Side-chain replacements in a minibinder for a Ralstonia DUF427 protein

The target is a DUF427 domain-containing protein from Ralstonia.

Target sequence: MPDTELASPIAVEINPRRVTVTFNGHTIADTRAARTLRERSLPPVLYIPRDDVRMNLLERTQHHTRCPYKGQASYYTIVAGDERATNAVWTYEHPIPAAEQVAGMLAFYPNIVTIAEE

Starting binder sequence: LKLFKSKKELEEFIAEELRIFKRFLDWLDANGASKAVRQEAIEAWFEYEKMLREPYELGLPVKFH

Predicted structure:
């Protein structure tokens, strides 16, 4: 394979399929406007526009992480019914340029929620 | 989630990630990133390395974001 160089470690593409996110029977997100972020060595991650997320089921927390490629991530806890999933959702509100295409969009840990694509 | 089964596996993963990070710094330079943005990425790299090493010392998997 030639070294077609993609210097950026991140690639983002539009995902036109229906993506739903469910937590304990509650629909948290439903979108046809997700973006798939691919980082070398990691599984792809679906990022969902805030307009397609039930934000009233999310509580922003004080937890933050920093990714050298994407910037600082902020976190939300899912609160649905009597169930909570602490820091189960992250977002890059002001990402480094490599991740601009997912700015402000929400991602979910797939071991905590159910993510379905159609 | 990634559980590193040995220190050798962890060190090999970190070494490969560092190679990629060095290329990312070149990408930032080529795309006009300011000195401040470049320094911020370097600081984030050290936090990322700690995030990889600390769970291993505790026998826990790493959560990526």

All structures and outcomes here are computed rather than measured, with each change judged from a modelled interface.

What does E43D do to the starting design, where Glu43 in the binder's second helix forms a salt bridge with target Arg66? Predicted binding is essentially unchanged, so the starting design stays. The shorter Asp43 only grazes Arg66, which suggests that this particular bridge contributes little.

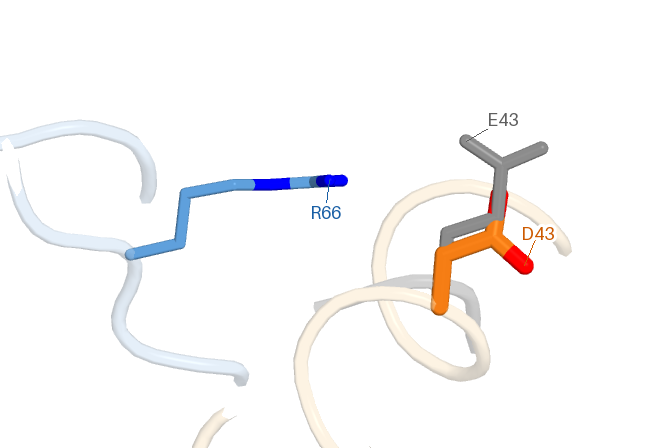
E43D beside target Arg66, with the old side chain in gray, the new one in orange and the target in blue. Dashes in these pictures mark polar contacts in a single prediction; only those that persist from model to model count as bonds in the text.

How does A44G+E47D+K63Q fare? In the second helix, Ala44 rests against target Arg66 and Pro68, and Glu47 forms a salt bridge with that arginine. Lys63, in the binder's tail, lies against target Tyr109. This mutant is a better predicted binder and becomes the best design so far. Gly44 lightly brushes target Arg66, Cys67 and Pro68, while Asp47 and Gln63 keep their predecessors' contacts. Binder Glu40 trades a backbone hydrogen bond to Arg66 for contact with target Ile96, and binder Ile20 leaves target Tyr69. Smaller side chains may let the helix settle more comfortably, though no single replacement can be credited.

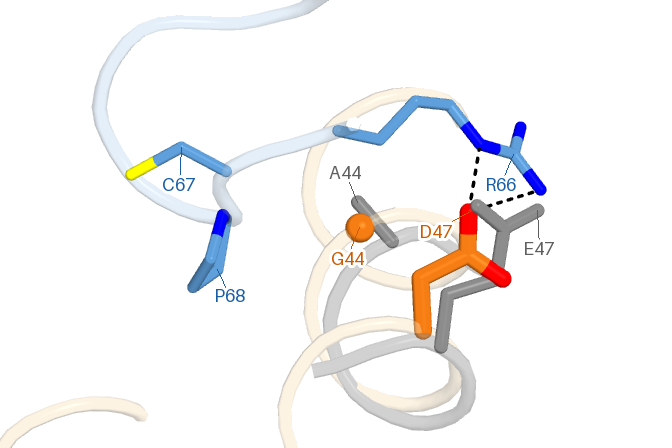
A44G and E47D with target Arg66, Cys67 and Pro68.

What follows from F21V+A41L+Y48M? Phe21, in the first helix, lies against target Pro68 and Tyr69, with a backbone hydrogen bond to the latter. Binder Ala41 skims target Pro68 and Ile96, and binder Tyr48 also meets Pro68. The calculation disfavors the mutant, and it is dropped. No reliable bound arrangement emerges, so lost aromatic packing and crowding at position 41 are only possible explanations.

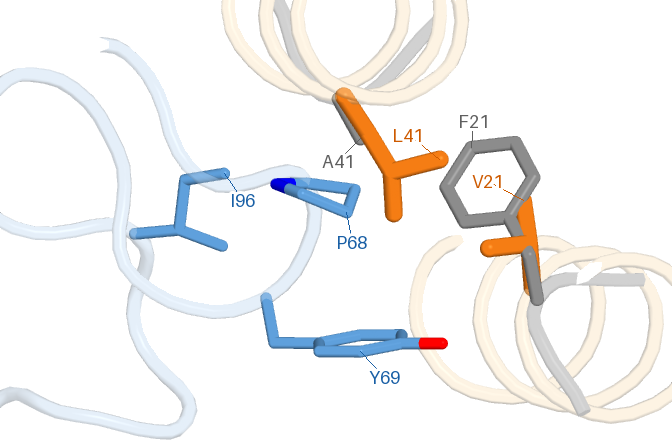
F21V and A41L with target Pro68, Tyr69 and Ile96.

How does F24W+Q63R+H65I compare? Binder Phe24 sits among target Pro9, Tyr69 and Ala98, and Gln63 against target Tyr109. The binder's terminal His65 hydrogen-bonds to target Thr65 and Tyr75, leans on Thr65 and Trp90, and makes backbone hydrogen bonds to Lys70, Trp90 and Tyr92. The combination is expected to reduce affinity and is not kept. Trp24 gains a hydrogen bond to the backbone of target Pro68 but loses Ala98, and Arg63 adds one to the backbone of target Asn87. Ile65 touches target Thr65 and Cys67, with only the Lys70 bond surviving. The losses at the terminus may outweigh the new bonds.

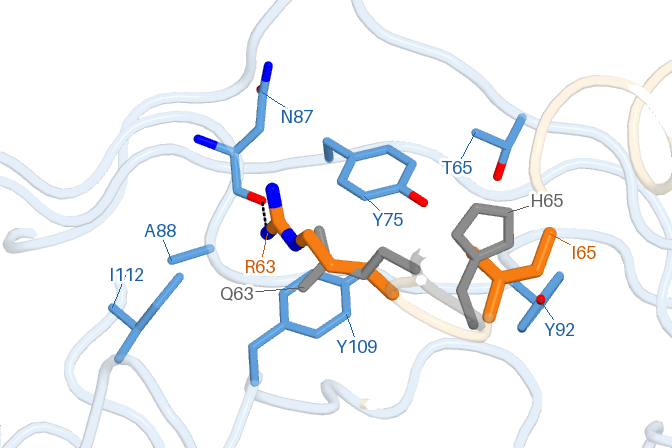
H65I and Q63R with target residues including Thr65, Tyr75, Asn87 and Tyr109.

What does E43D do with Gly44 and Asp47 now beside it in the binder? Glu43 still pairs with target Arg66. The model finds binding about as likely as before, and the best design so far stands. Asp43 holds the salt bridge this time, so either acid seems to serve.

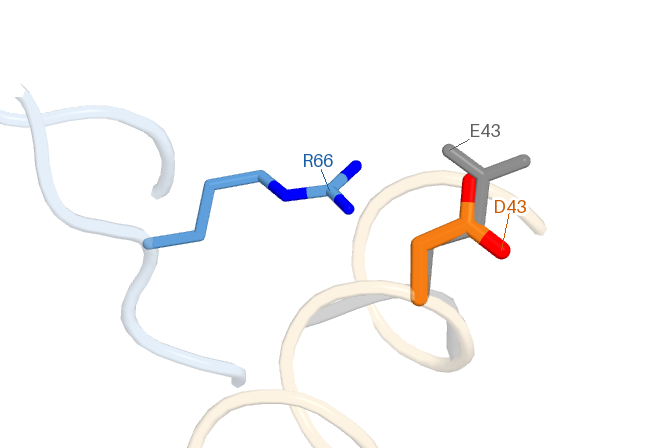
E43D next to target Arg66.

What is the effect of V37F+Q63R+H65F? Binder Val37 touches target Pro97, Gln63 meets target Tyr109, and His65 holds its network of hydrogen bonds. Expected affinity hardly moves, and the replacements are left behind. Phe37 reaches target Ile96 as well as Pro97, Arg63 again bonds to target Asn87, and binder Phe64 gains a backbone hydrogen bond to Tyr109. Phe65 spreads over target Thr65, Arg66, Cys67 and Trp90, keeping only the hydrogen bond to Lys70. The added contacts plausibly offset the lost polar ones.

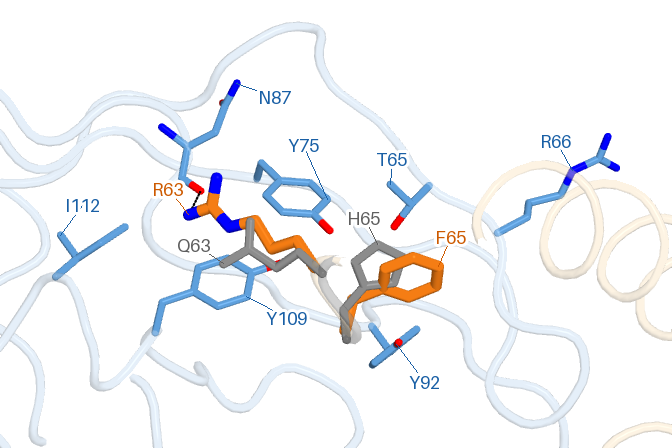
H65F and Q63R with target residues including Thr65, Arg66, Asn87 and Tyr109.

What about V37I alone, where the binder's valine meets target Pro97? The calculation has no real preference, so valine stays. Ile37 touches the same proline, and its extra carbon apparently finds nothing new to cover.

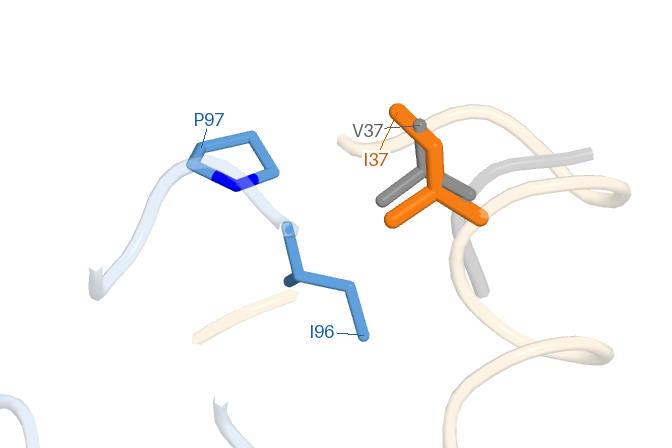
V37I with target Ile96 and Pro97.

How does the second helix respond to E43S+G44E+D47A? Binder Glu43 and Asp47 both pair with target Arg66, and Gly44 between them lies close to target residues 66 to 68. This mutant is a far poorer predicted binder and is discarded. The model cannot place it with confidence. Removing both acids while putting a long side chain where there was none probably harms charge pairing and fit, but these effects cannot be separated.

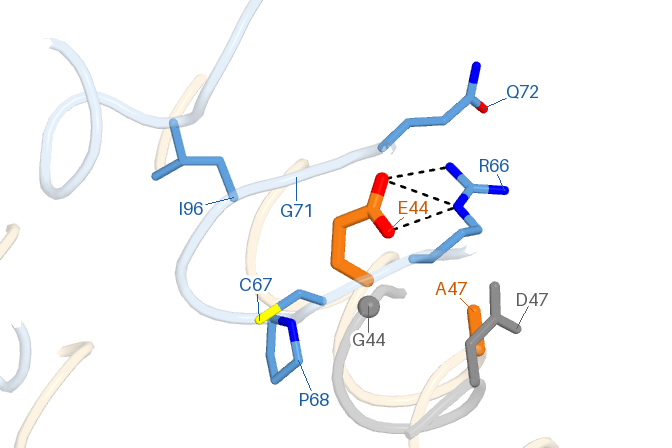
G44E and D47A with target residues including Arg66, Cys67 and Pro68.

What happens with F21M+Y48F+F64V? Binder Phe21 covers target Pro68 and Tyr69, Tyr48 adjoins the same proline, and Phe64 rests on target Leu42. By the model, binding becomes much less likely, and nothing is carried forward. There is no dependable structure to inspect. All the new residues are hydrophobic, which hints that oiliness alone is insufficient and that shape matters at one or more of these sites.

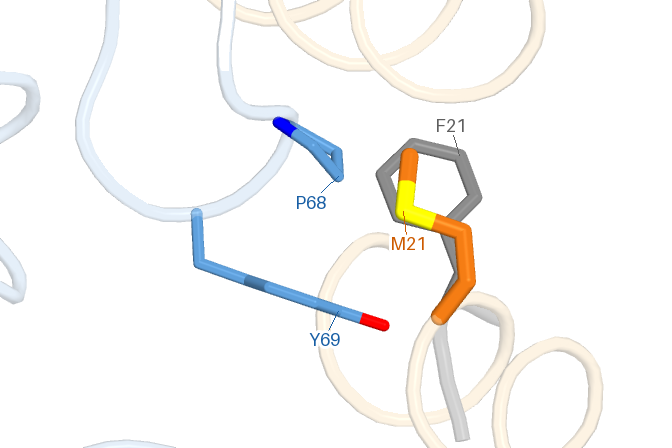
F21M with target Pro68 and Tyr69.

Where does D26F+A41E+Q63K lead? Binder Asp26 just reaches target Leu6, Ala41 grazes target Pro68 and Ile96, and Gln63 contacts target Tyr109. The mutant is strongly disfavored by the calculation and is set aside. Its position on the target is uncertain. Since Lys63 is accommodated in the starting design, suspicion falls on the other replacements, particularly the charged Glu41 facing nonpolar target residues.

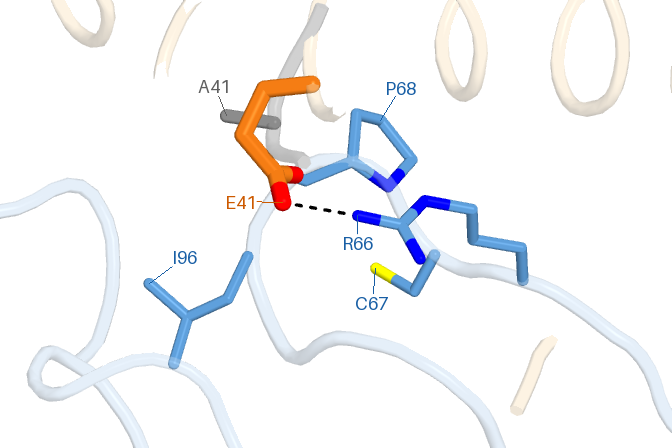
A41E with target Arg66, Cys67, Pro68 and Ile96.

What comes of P55V+V62P+H65P? Binder Pro55 and Val62 have no lasting contact with the target, whereas His65 bonds to target Thr65, Tyr75, Lys70, Trp90 and Tyr92. These replacements are expected to enhance affinity, and the mutant becomes the best design so far. Pro65 keeps the backbone bonds to Lys70 and Tyr92 and lies against Trp90, but gives up the other hydrogen bonds. Binder Val37 gains target Ile96, while binder Trp45 and Gln63 lose target Pro68 and Tyr109, respectively. The contacts do not explain the gain. Proline restricts the backbone, so a stiffer tail may contribute, as may removing a proline from the second helix.

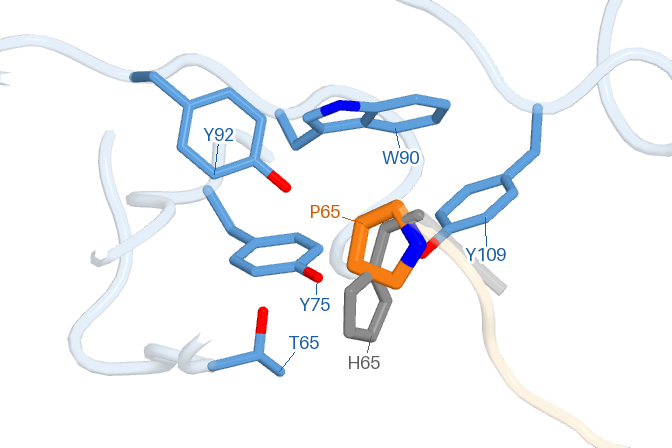
H65P with target Thr65, Tyr75, Trp90, Tyr92 and Tyr109.

How does Y48E play out, given that the binder's tyrosine lies against target Pro68? The result is a better predicted binder, which takes over as the best design so far. Glu48 still touches Pro68, so the gain belongs to this replacement without any new contact to account for it. Perhaps more negative charge in the neighborhood of target Arg66 helps, or a slimmer side chain fits more easily.

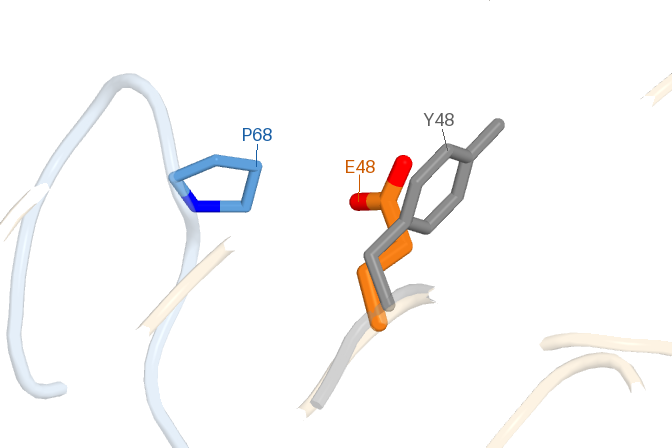
Y48E beside target Pro68.

What does I20Y+G44N+E48Y bring? Binder Ile20 contacts target Arg40, Gly44 skims target residues 66 to 68, and Glu48 meets target Pro68. Predicted affinity falls sharply, and the mutant is rejected. Tyr20 and Tyr48 keep the same partners and Asn44 presses on target Arg66, while binder Trp45 and Pro65 pick up target Pro68 and Ala73, respectively. More contact need not mean a better fit. Restoring Tyr48 presumably undoes the previous gain, and Asn44 may intrude where glycine leaves room.

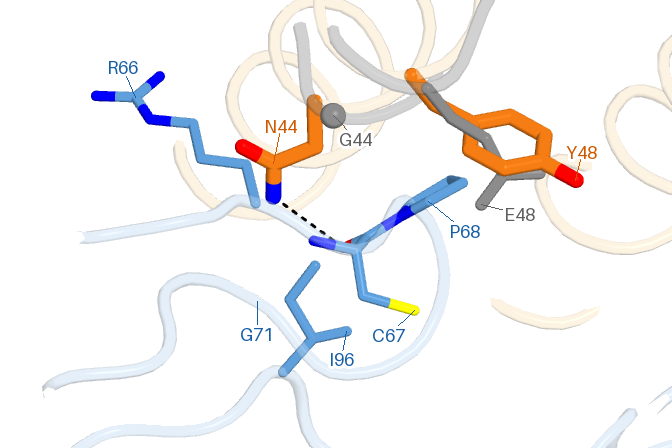
G44N and E48Y with target residues including Arg66, Cys67 and Pro68.

What does E43D do now that the binder also carries Glu48? Glu43 remains paired with target Arg66. The mutant is neither a better nor a poorer predicted binder to any clear degree, so Glu43 is retained. Asp43 preserves the bridge, again suggesting that the length of this acid matters little.

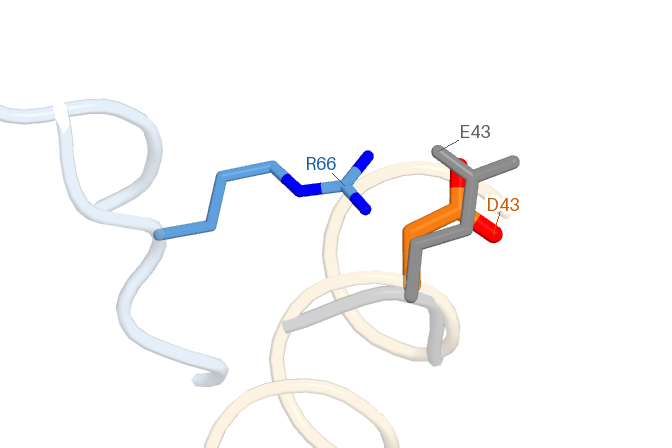
E43D and target Arg66.

How does I20K+D26T+A41K turn out? Binder Ile20 lies along target Arg40, Asp26 now rests on target Leu6, and Ala41 sits at the edge of target Pro68 and Ile96. The model rates this mutant far less likely to bind, and it is not adopted. No trustworthy complex is obtained. Lys20 could repel Arg40, and Lys41 could be too large. Leucine, glutamate and lysine at binder position 41 all appear in disfavored mutants, which points to size, although none is tested alone.

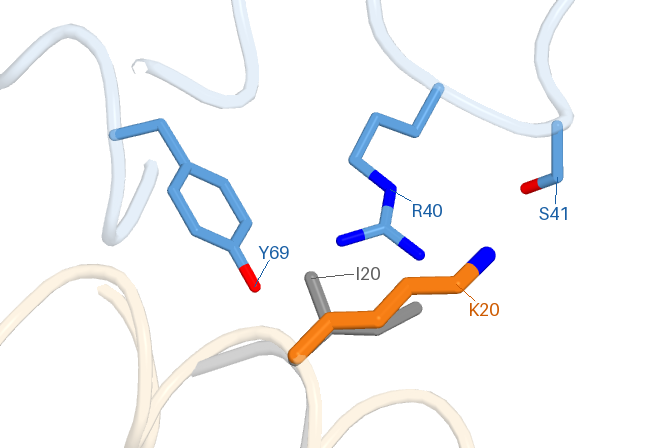
I20K, laid onto the earlier design's pose, with target Arg40, Ser41 and Tyr69.

What is the consequence of P65I? The binder's Pro65 leans on target Trp90 and makes backbone hydrogen bonds to target Lys70 and Tyr92. The replacement is expected to reduce affinity greatly, so proline stays. Ile65 touches Trp90 and Tyr92 and keeps the Lys70 bond, but loses the bond to Tyr92. Proline may hold the terminus in a suitable shape. The lost bond is unlikely to be the whole explanation, since the earlier Phe65 mutant also lacks it at no net predicted cost.

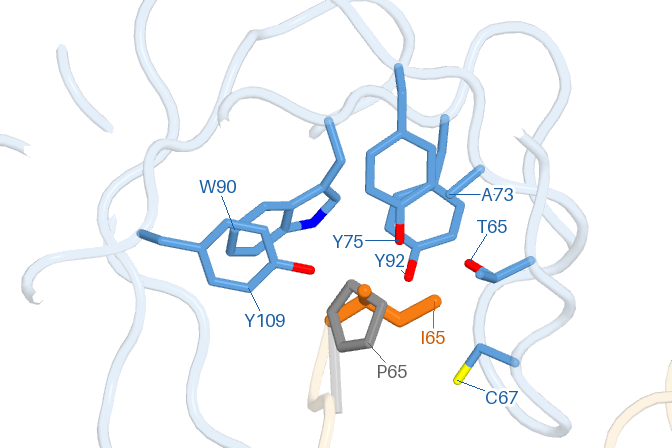
P65I with target residues including Thr65, Trp90 and Tyr92.

The best design overall carries A44G+E47D+Y48E+P55V+V62P+K63Q+H65P. It is a far better predicted binder than the starting design, and its interface is modelled with confidence.

Final binder sequence: LKLFKSKKELEEFIAEELRIFKRFLDWLDANGASKAVRQEAIEGWFDEEKMLREVYELGLPPQFP

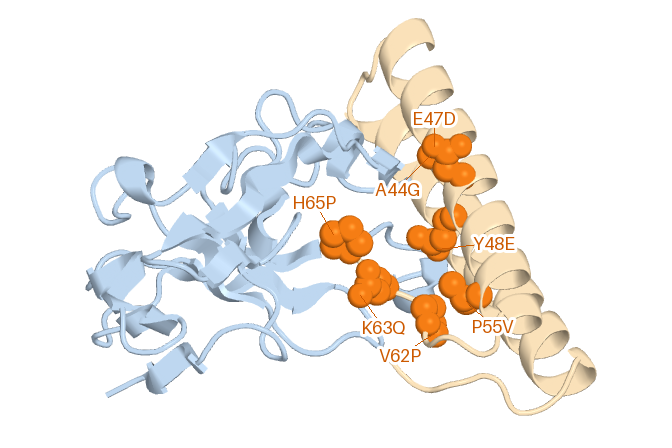
The whole final complex, with the target in pale blue, the binder in pale orange and the side chains that differ from the start as orange spheres.

For this target, the predictions favor an aromatic face on the binder's first helix. Phe21 covers target Pro68 and Tyr69, Phe24 meets target Pro9, Tyr69, Ile96 and Ala98, and Trp27 lies along target residues 6 to 8 and Ala98. Beside them, Ile20 contacts target Arg40. Support for this face comes from contacts and combined replacements, and Trp27 is never varied.

On the second helix, the predictions favor acids at 43 and 47 facing target Arg66, small residues at 41 and 44, and glutamate over tyrosine at 48. Either acid serves at 43, and valine or isoleucine at 37. In the tail, the favored design puts Phe64 on target Leu42 and Pro65 against target Trp90, with backbone bonds to target Lys70 and Tyr92.

The calculation argues directly against isoleucine at binder position 65. With less certainty, because the replacements come in groups, it also argues against enlarging residues 41 or 44, removing both acids that face target Arg66, or giving up the aromatic rings at binder positions 21 and 64.